# Fitting an antibody to a GCN5-related N-acetyltransferase

A proline in a short helical stretch is the landmark of this site on a GCN5-related N-acetyltransferase from Chthoniobacter. Its nonpolar ring lies beside a threonine, on a surface rich in charged residues. The binder is an antibody Fv. All structures and binding effects described here are inferred by computation, not observed in experiments.

Target sequence: MSAFTRTHGEYEISDDPTRLDLEAVERLLHGTYWAAQRPREAIEKSIARSISVAAYYRGALVGFARIVTDGVTIAWICDVVIDEAHRGTGLGKALVEAVVTHPEIADVRQILATRDAHTLYEKFGFERSGDVFLTKNFFRNFVPKPGE

Starting design: VH: DVQLQESGPSLVKPSQTLSLTCSVTGDSKSIYLLSWIRKFPGNRLEYMGYVLGNGRARYNPSLKSRISITRDTSKNQYYLDLNSVTTEDTATYYCANNNLKYWGQGTLVTVSA VL: DIVLTQSPATLSVTPGNSVSLSCRASQSINKNLHWYQQKSHESPRLLIKYATTRVSGIPSRFSGSGSGTDFTLSINSVETEDFGMYFCQQNHSFPPTFGGGTKLEIK

In silico complex, binder last:
Amino acid sequence: MSAFTRTHGEYEISDDPTRLDLEAVERLLHGTYWAAQRPREAIEKSIARSISVAAYYRGALVGFARIVTDGVTIAWICDVVIDEAHRGTGLGKALVEAVVTHPEIADVRQILATRDAHTLYEKFGFERSGDVFLTKNFFRNFVPKPGE
Amino acid sequence: DVQLQESGPSLVKPSQTLSLTCSVTGDSKSIYLLSWIRKFPGNRLEYMGYVLGNGRARYNPSLKSRISITRDTSKNQYYLDLNSVTTEDTATYYCANNNLKYWGQGTLVTVSA
Amino acid sequence: DIVLTQSPATLSVTPGNSVSLSCRASQSINKNLHWYQQKSHESPRLLIKYATTRVSGIPSRFSGSGSGTDFTLSINSVETEDFGMYFCQQNHSFPPTFGGGTKLEIK
Repeated sequence: MSAFTRTHGEYEISDDPTRLDLEAVERLLHGTYWAAQRPREAIEKSIARSISVAAYYRGALVGFARIVTDGVTIAWICDVVIDEAHRGTGLGKALVEAVVTHPEIADVRQILATRDAHTLYEKFGFERSGDVFLTKNFFRNFVPKPGE
Repeated sequence: DVQLQESGPSLVKPSQTLSLTCSVTGDSKSIYLLSWIRKFPGNRLEYMGYVLGNGRARYNPSLKSRISITRDTSKNQYYLDLNSVTTEDTATYYCANNNLKYWGQGTLVTVSA
Repeated sequence: DIVLTQSPATLSVTPGNSVSLSCRASQSINKNLHWYQQKSHESPRLLIKYATTRVSGIPSRFSGSGSGTDFTLSINSVETEDFGMYFCQQNHSFPPTFGGGTKLEIK
């Protein structure tokens, strides 16, 4: 698999897993509503089975996204997060662009879920799918159930 | 903590395939990526490549036609195969996890007729 | 490949004194530079990640600095257990590469 690198101002975006800083990925994911309590083991297992795309600022990991794919029929895009200190710089759009154009999935059906970023993803050709999808255990992503 | 240990032959003849195993014990579930690195006489280190848990691998271009890195998830083992070795492949071979935090003890492999 | 040049090749020091080890990259690698220690017959030990971040469990006498092409590992008040080889490693561009090492030895 060829190396994949993009730049956005002082940011570098890369899919090279040898660069991943697991403590930084964990910190970013734990700041999200969907992964706040995801155990370290679950984060590691998911990375092992995915294409990880991360953004770096002066060497520090400040953005993360994950692609779950067979490389042929479907790609699930998830765990898209930008460090709060680096929001409002266009980095989120640049990271999403890098993900959706990734050579492994550029011509594959791409699917994601979002609560509040629809207009961002629509810029890359995503369409709202209406009622064609069903979900099961949507909020049971290795997260302990606080209070139920 | 995770423990890594390399094993395999210490002597290989030129033109043969060098085959090594990295066995993982302890917190083996923390490994999402396993790398192979070698240290030549004279202390030069060369990164050889990695394999992810799903079998996706990437190799140093200097070795790409000769190297294969694989894994057996049921045994918590990772394998290095280096084809068509020469005396220039004599080195201490290490496996290391993730972003190279934990390394095995290394195994010296000598390539000699 | 990105070349990392370490200097000096050997550094002799009396315990209690401070030293600095240099690593220079052939192109900018931002802060994607990591430092390892390898003592005789031991595994490499990660000391500093991303140029400046000390790994948990590493004594505070070790510190890293630099960005771009010039990087330094500093050891304040060297102890006898610190003697051995030190390597820098970059992961800015695949493949990762290593410096040639600096041997820290007793004067």

Binder residues are marked HC (heavy chain) or LC (light chain), and unmarked residues belong to the target. Numbering is sequential along each chain. Each trial is made from, and compared with, the best design so far, called the template.

## Trial 1

Substituting HC Y to L at position 50, HC G to P at position 53 and LC N to D at position 32 gives a design that ranks far lower.

In the template, HC Y50 rests against P17 and T18, HC G53 makes a backbone hydrogen bond with A48, and LC N32 grazes E12, R19 and G59. The variant cannot be placed reliably, so its contacts are unknown. Leucine may cover less surface, and proline cannot donate a backbone hydrogen bond, but no single cause is isolated.

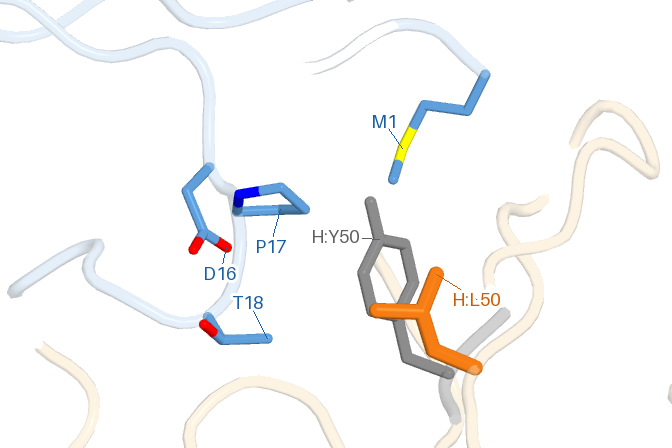
HC Y to L at position 50, with the old side chain gray, the new one orange and target D16, P17 and T18 blue. These views use one predicted model apiece and draw its polar contacts as dashes; the description keeps to bonds found in a majority of the models.

## Trial 2

With HC L to I at position 52 and LC N to Y at position 91, the design ranks lower.

HC I52 meets P17 just as leucine does. LC Y91 still lies against R19 but loses the asparagine's hydrogen bonds with T18 and R19, and LC Y50 loses its bond to the R19 backbone. The bulky ring probably disturbs a polar network that a small amide fits.

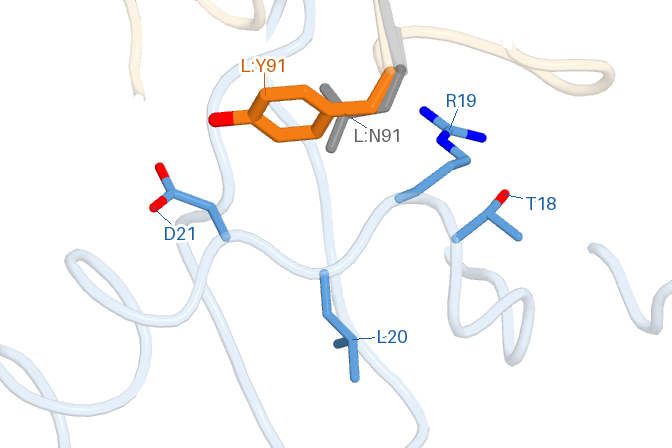
LC N to Y at position 91 near target T18 and R19, with the old binder laid onto the new pose.

## Trial 3

The combination of HC Y to P at position 50, HC G to S at position 53 and LC N to P at position 32 ranks lower.

HC P50 reaches T18 but no longer P17. HC S53 retains a hydrogen bond to the A48 backbone, and LC P32 settles against G59. The binder shifts: HC D27 gains a salt bridge with K45, but HC N54 leaves A48 and R49, and HC K29 approaches the similarly charged R49. These costs appear to outweigh the gains.

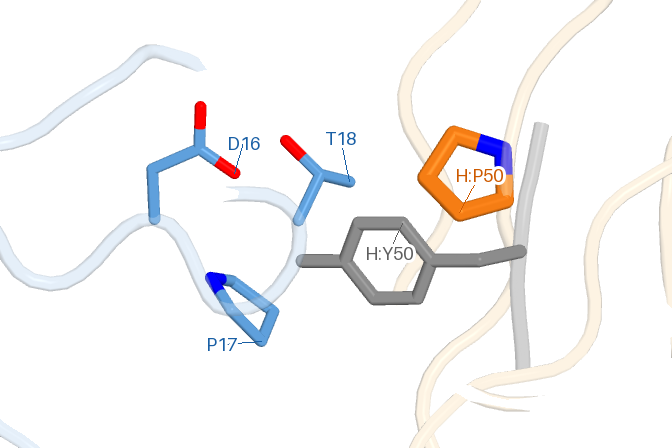
HC Y to P at position 50 beside target D16, P17 and T18.

## Trial 4

Next come HC N to K at position 54 and LC Y to M at position 50, and the pair ranks lower.

HC K54 preserves the backbone bond with A48 and the contact with R49, although lysine may be a poor neighbor for arginine. LC M50 keeps only G59, giving up the tyrosine's contact with D21 and its hydrogen bond to the R19 backbone. The salt bridge from LC K49 to E23 also disappears.

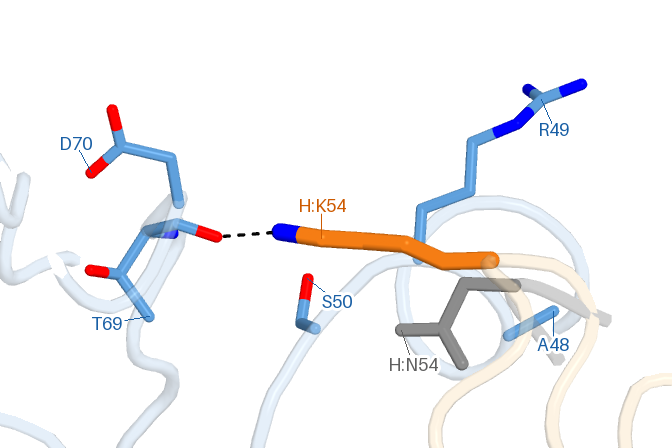
HC N to K at position 54 beside target A48, R49 and S50.

## Trial 5

This trial makes three substitutions: HC A to V at position 57, HC N to R at position 98 and LC Y to H at position 50. It ranks lower.

HC V57 gains a faint contact with M1. Where HC N98 only brushes E44, arginine reaches P17, L20 and L22 and bonds to the L20 backbone. However, LC H50 loses R19 and D21 and scarcely reaches G59, while the links from LC K49 to E23 and LC N91 to T18 break. The light-chain losses may outweigh the new contacts.

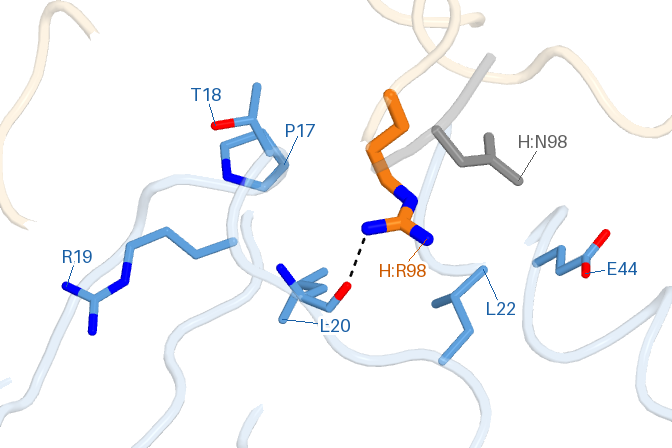
HC N to R at position 98 among target P17, L20, L22 and E44.

## Trial 6

With HC N to I at position 54 and LC V to M at position 55, the design ranks higher, and both substitutions enter the template.

HC I54 keeps the contact with R49 and the bond with A48, which uses only backbone atoms. Isoleucine plausibly suits the nonpolar stem of that arginine. LC position 55 has no steady target contact before or after, though an indirect contribution is possible. Elsewhere, HC K29 now meets K45 and LC P96 meets T18.

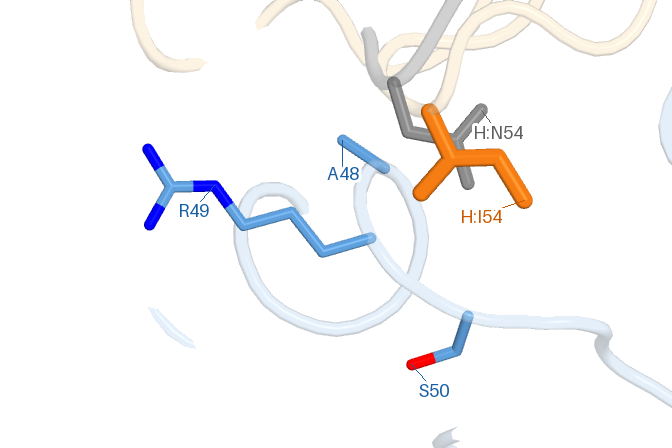
HC N to I at position 54 beside target A48, R49 and S50.

## Trial 7

Pairing HC Y to L at position 32 with HC R to Q at position 58 yields a design that ranks far lower.

The HC Y32 ring spans L22, E44, I47 and A48, whereas leucine reaches only L20 and I47. HC R58 contacts A3 and, in this template, forms a salt bridge with D16; neutral glutamine merely grazes S2. The two contacts gained in trial 6 also vanish. Lost coverage, lost charge pairing or both could be responsible.

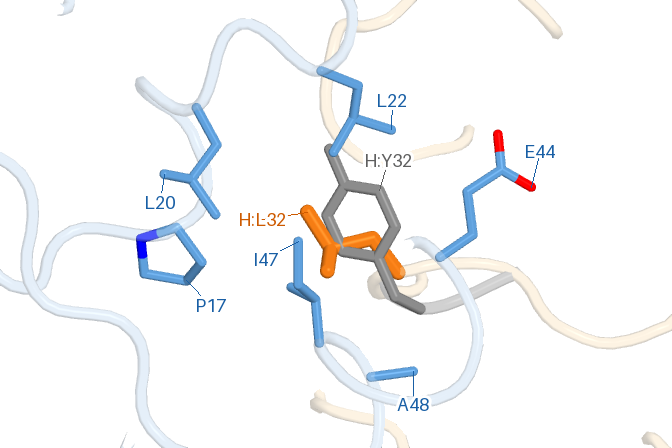
HC Y to L at position 32 among target L20, L22, E44, I47 and A48.

## Trial 8

The substitutions are LC N to E at position 30 and LC Y to K at position 50, and the result ranks lower.

In the template, LC N30 lies against target R58 and G59 and bonds to that arginine's backbone. Glutamate keeps only the packing with the arginine, perhaps because its carboxylate cannot donate a hydrogen bond. LC K50 trades the tyrosine's D21 contact for a bond to the G59 backbone. A new salt bridge from HC R56 to D15 apparently does not compensate.

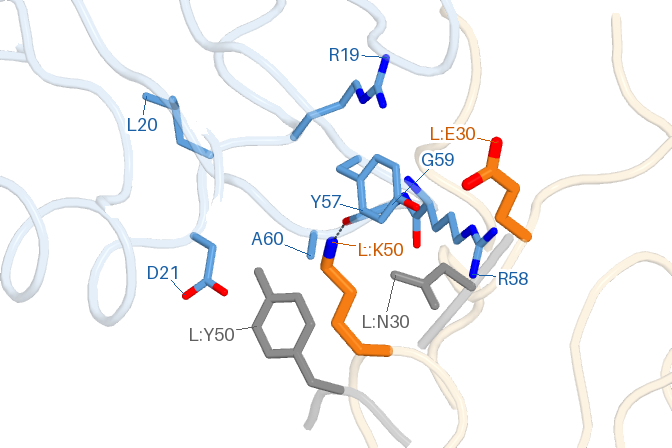
LC N to E at position 30 and LC Y to K at position 50 near target D21, R58 and G59.

## Trial 9

A variant carrying LC S to N at position 93 and LC F to L at position 94 ranks far lower.

LC S93 lightly touches D16 and R19, while asparagine makes no lasting contact. LC F94 covers D16 and T18; leucine keeps D16 but exchanges T18 for M1 and A3. HC D27 also comes close to the similarly charged E44. Uncovering T18 may matter, but these changes do not fully explain so large a drop.

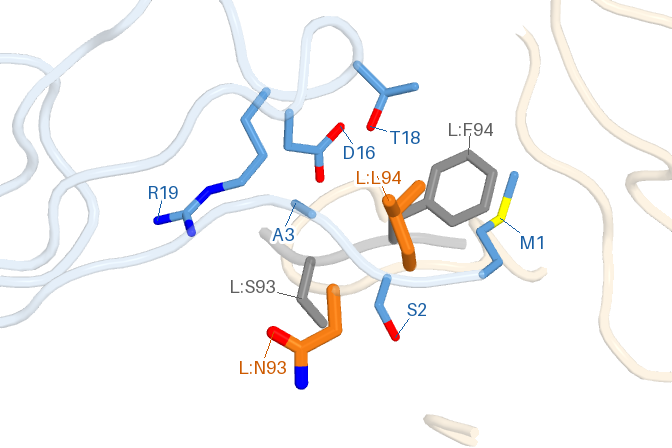
LC S to N at position 93 and LC F to L at position 94 near target M1, A3, D16, T18 and R19.

## Trial 10

HC N to R at position 98 returns, now with LC H to W at position 92, and the design ranks far lower.

In the template, HC N98 skims E44 and the backbone of LC H92 bonds to R19. No dependable arrangement emerges for the variant. Both replacements are larger, so crowding is a reasonable guess, but there are no contacts to check it against.

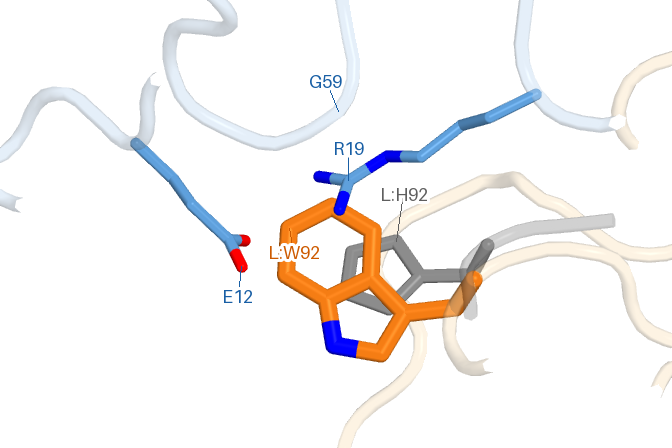
LC H to W at position 92 near target E12, R19 and G59.

## Trial 11

Together, HC S to R at position 30 and LC N to R at position 30 rank far lower.

HC S30 only just reaches E44, while LC N30 fits against target R58 and G59. The variant's placement is too uncertain to assign contacts. An arginine at LC position 30 might repel target R58, although the heavy-chain substitution could also contribute.

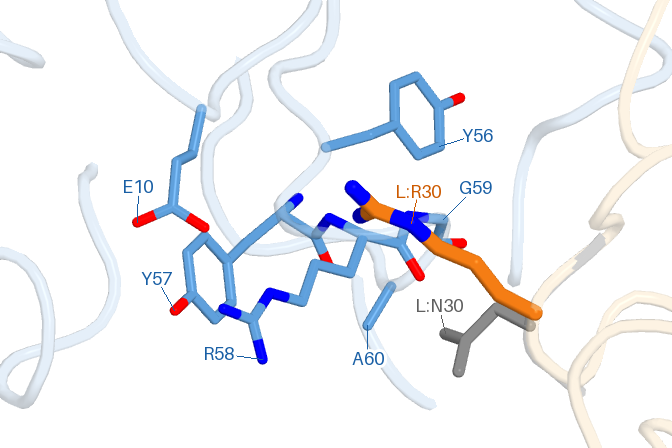
LC N to R at position 30 near target Y57, R58 and G59, with the variant laid onto the earlier design's pose.

## Trial 12

Here HC I to N at position 54 accompanies LC F to W at position 94. The variant ranks lower.

The restored HC N54 retains the contacts with A48 and R49. LC W94 keeps D16 and gains A3 but leaves T18, as leucine does in trial 9. LC P96 also loses T18, and HC Y32 loses L22, although HC K29 gains a salt bridge with E41. Thinner packing around T18 is again a possible cause, inseparable here from the loss of isoleucine.

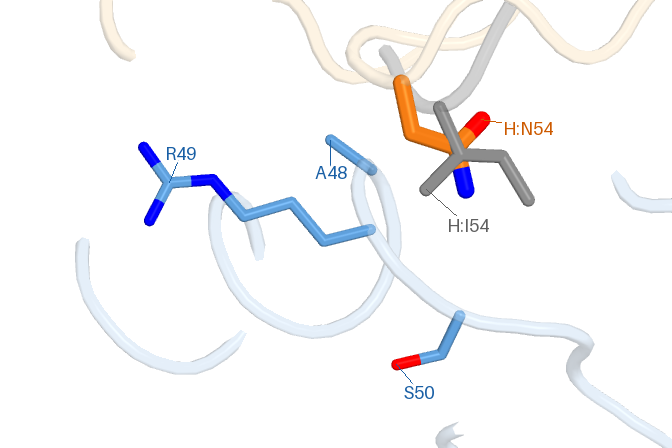
HC I to N at position 54 beside target A48, R49 and S50.

## Trial 13

The combination of HC K to E at position 101, LC N to H at position 30 and LC P to L at position 96 ranks higher. All three are carried forward.

LC H30 preserves the contacts with target R58 and G59, including the hydrogen bond, consistent with histidine being a donor like asparagine. LC L96 meets T18 as proline does and may fit its methyl group better. HC position 101 stays clear of the target. HC I54 gains S50, while HC R56 loses I51. Such similar contacts leave the source of the improvement unclear.

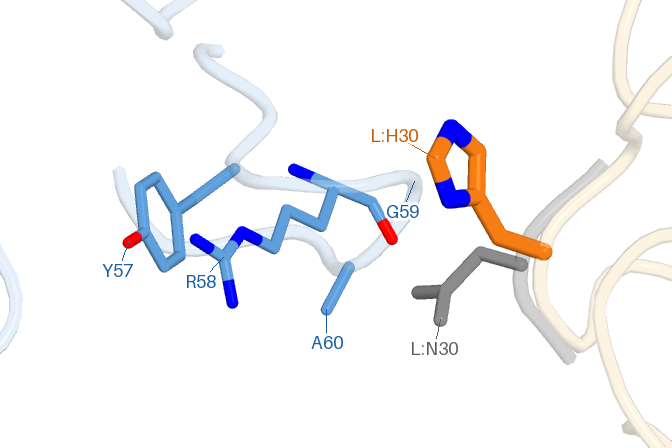
LC N to H at position 30 beside target Y57, R58, G59 and A60.

## Trial 14

After substituting HC Y to W at position 50 and LC L to R at position 96, the design ranks lower.

HC W50 still covers P17 and T18, and LC R96 replaces leucine's packing against T18 with a hydrogen bond to its backbone. Farther away, contacts with K45 and S50 are lost, while HC G53 bonds to A48. Two larger residues around T18, one of them charged, may cost more than the new bonds return.

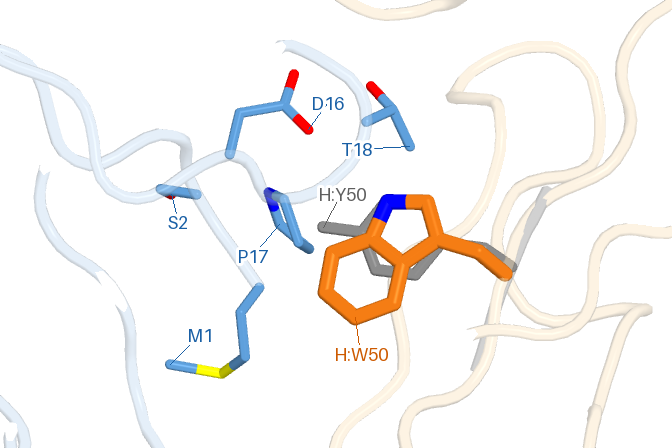
HC Y to W at position 50 beside target D16, P17 and T18.

## Trial 15

A design with HC Y to L at position 50, HC A to P at position 57 and LC H to Y at position 92 ranks lower.

HC L50 loses P17 and hardly reaches T18, suggesting that leucine is too short to replace the ring. HC P57 gives up alanine's slight contact with M1. LC Y92 leans on R19 but lacks the backbone hydrogen bond present with histidine.

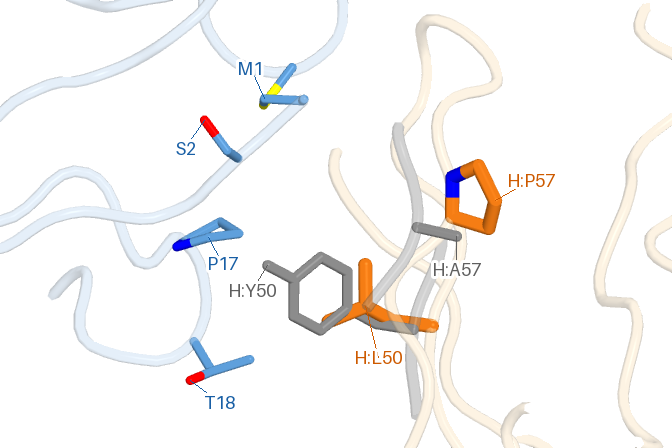
HC Y to L at position 50 and HC A to P at position 57 near target M1, P17 and T18.

## The resulting design

The best design is the template from trial 13: VH: DVQLQESGPSLVKPSQTLSLTCSVTGDSKSIYLLSWIRKFPGNRLEYMGYVLGIGRARYNPSLKSRISITRDTSKNQYYLDLNSVTTEDTATYYCANNNLEYWGQGTLVTVSA VL: DIVLTQSPATLSVTPGNSVSLSCRASQSIHKNLHWYQQKSHESPRLLIKYATTRMSGIPSRFSGSGSGTDFTLSINSVETEDFGMYFCQQNHSFPLTFGGGTKLEIK

It carries HC I54 and LC M55 from trial 6, plus HC E101, LC H30 and LC L96. It ranks far higher than the starting design, and its interface is predicted with confidence.

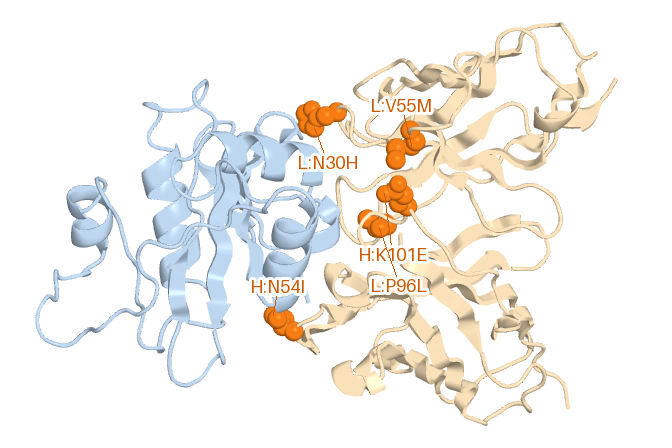
The whole final complex, with the target pale blue, the binder pale orange and side chains that differ from the start as orange spheres.

## What this target wants from a binder

The predictions favor aromatic and nonpolar cover over P17 and T18, supplied by HC L33, HC Y50, HC L52 and LC L96. Beside it, the broad ring of HC Y32 spans L20, L22, I47 and A48, and nonpolar HC I54 lies along R49, S50 and I51 while bonding to the A48 backbone.

On the light chain, they favor modestly sized polar residues that preserve hydrogen bonds: LC H30 with target R58, LC N91 with T18 and LC H92 with R19. LC Y50 covers D21. Positive side chains meet the target's acids, pairing HC R56 with D15 and E104, HC R58 with D16, and LC K49 with E23.

The predictions disfavor designs that replace HC Y32, HC Y50, LC Y50 or LC F94, put either charge at LC position 30, place large rings at LC positions 91 or 92, or introduce arginine at HC position 98. Every trial changes several residues, so these preferences for single positions remain inferences.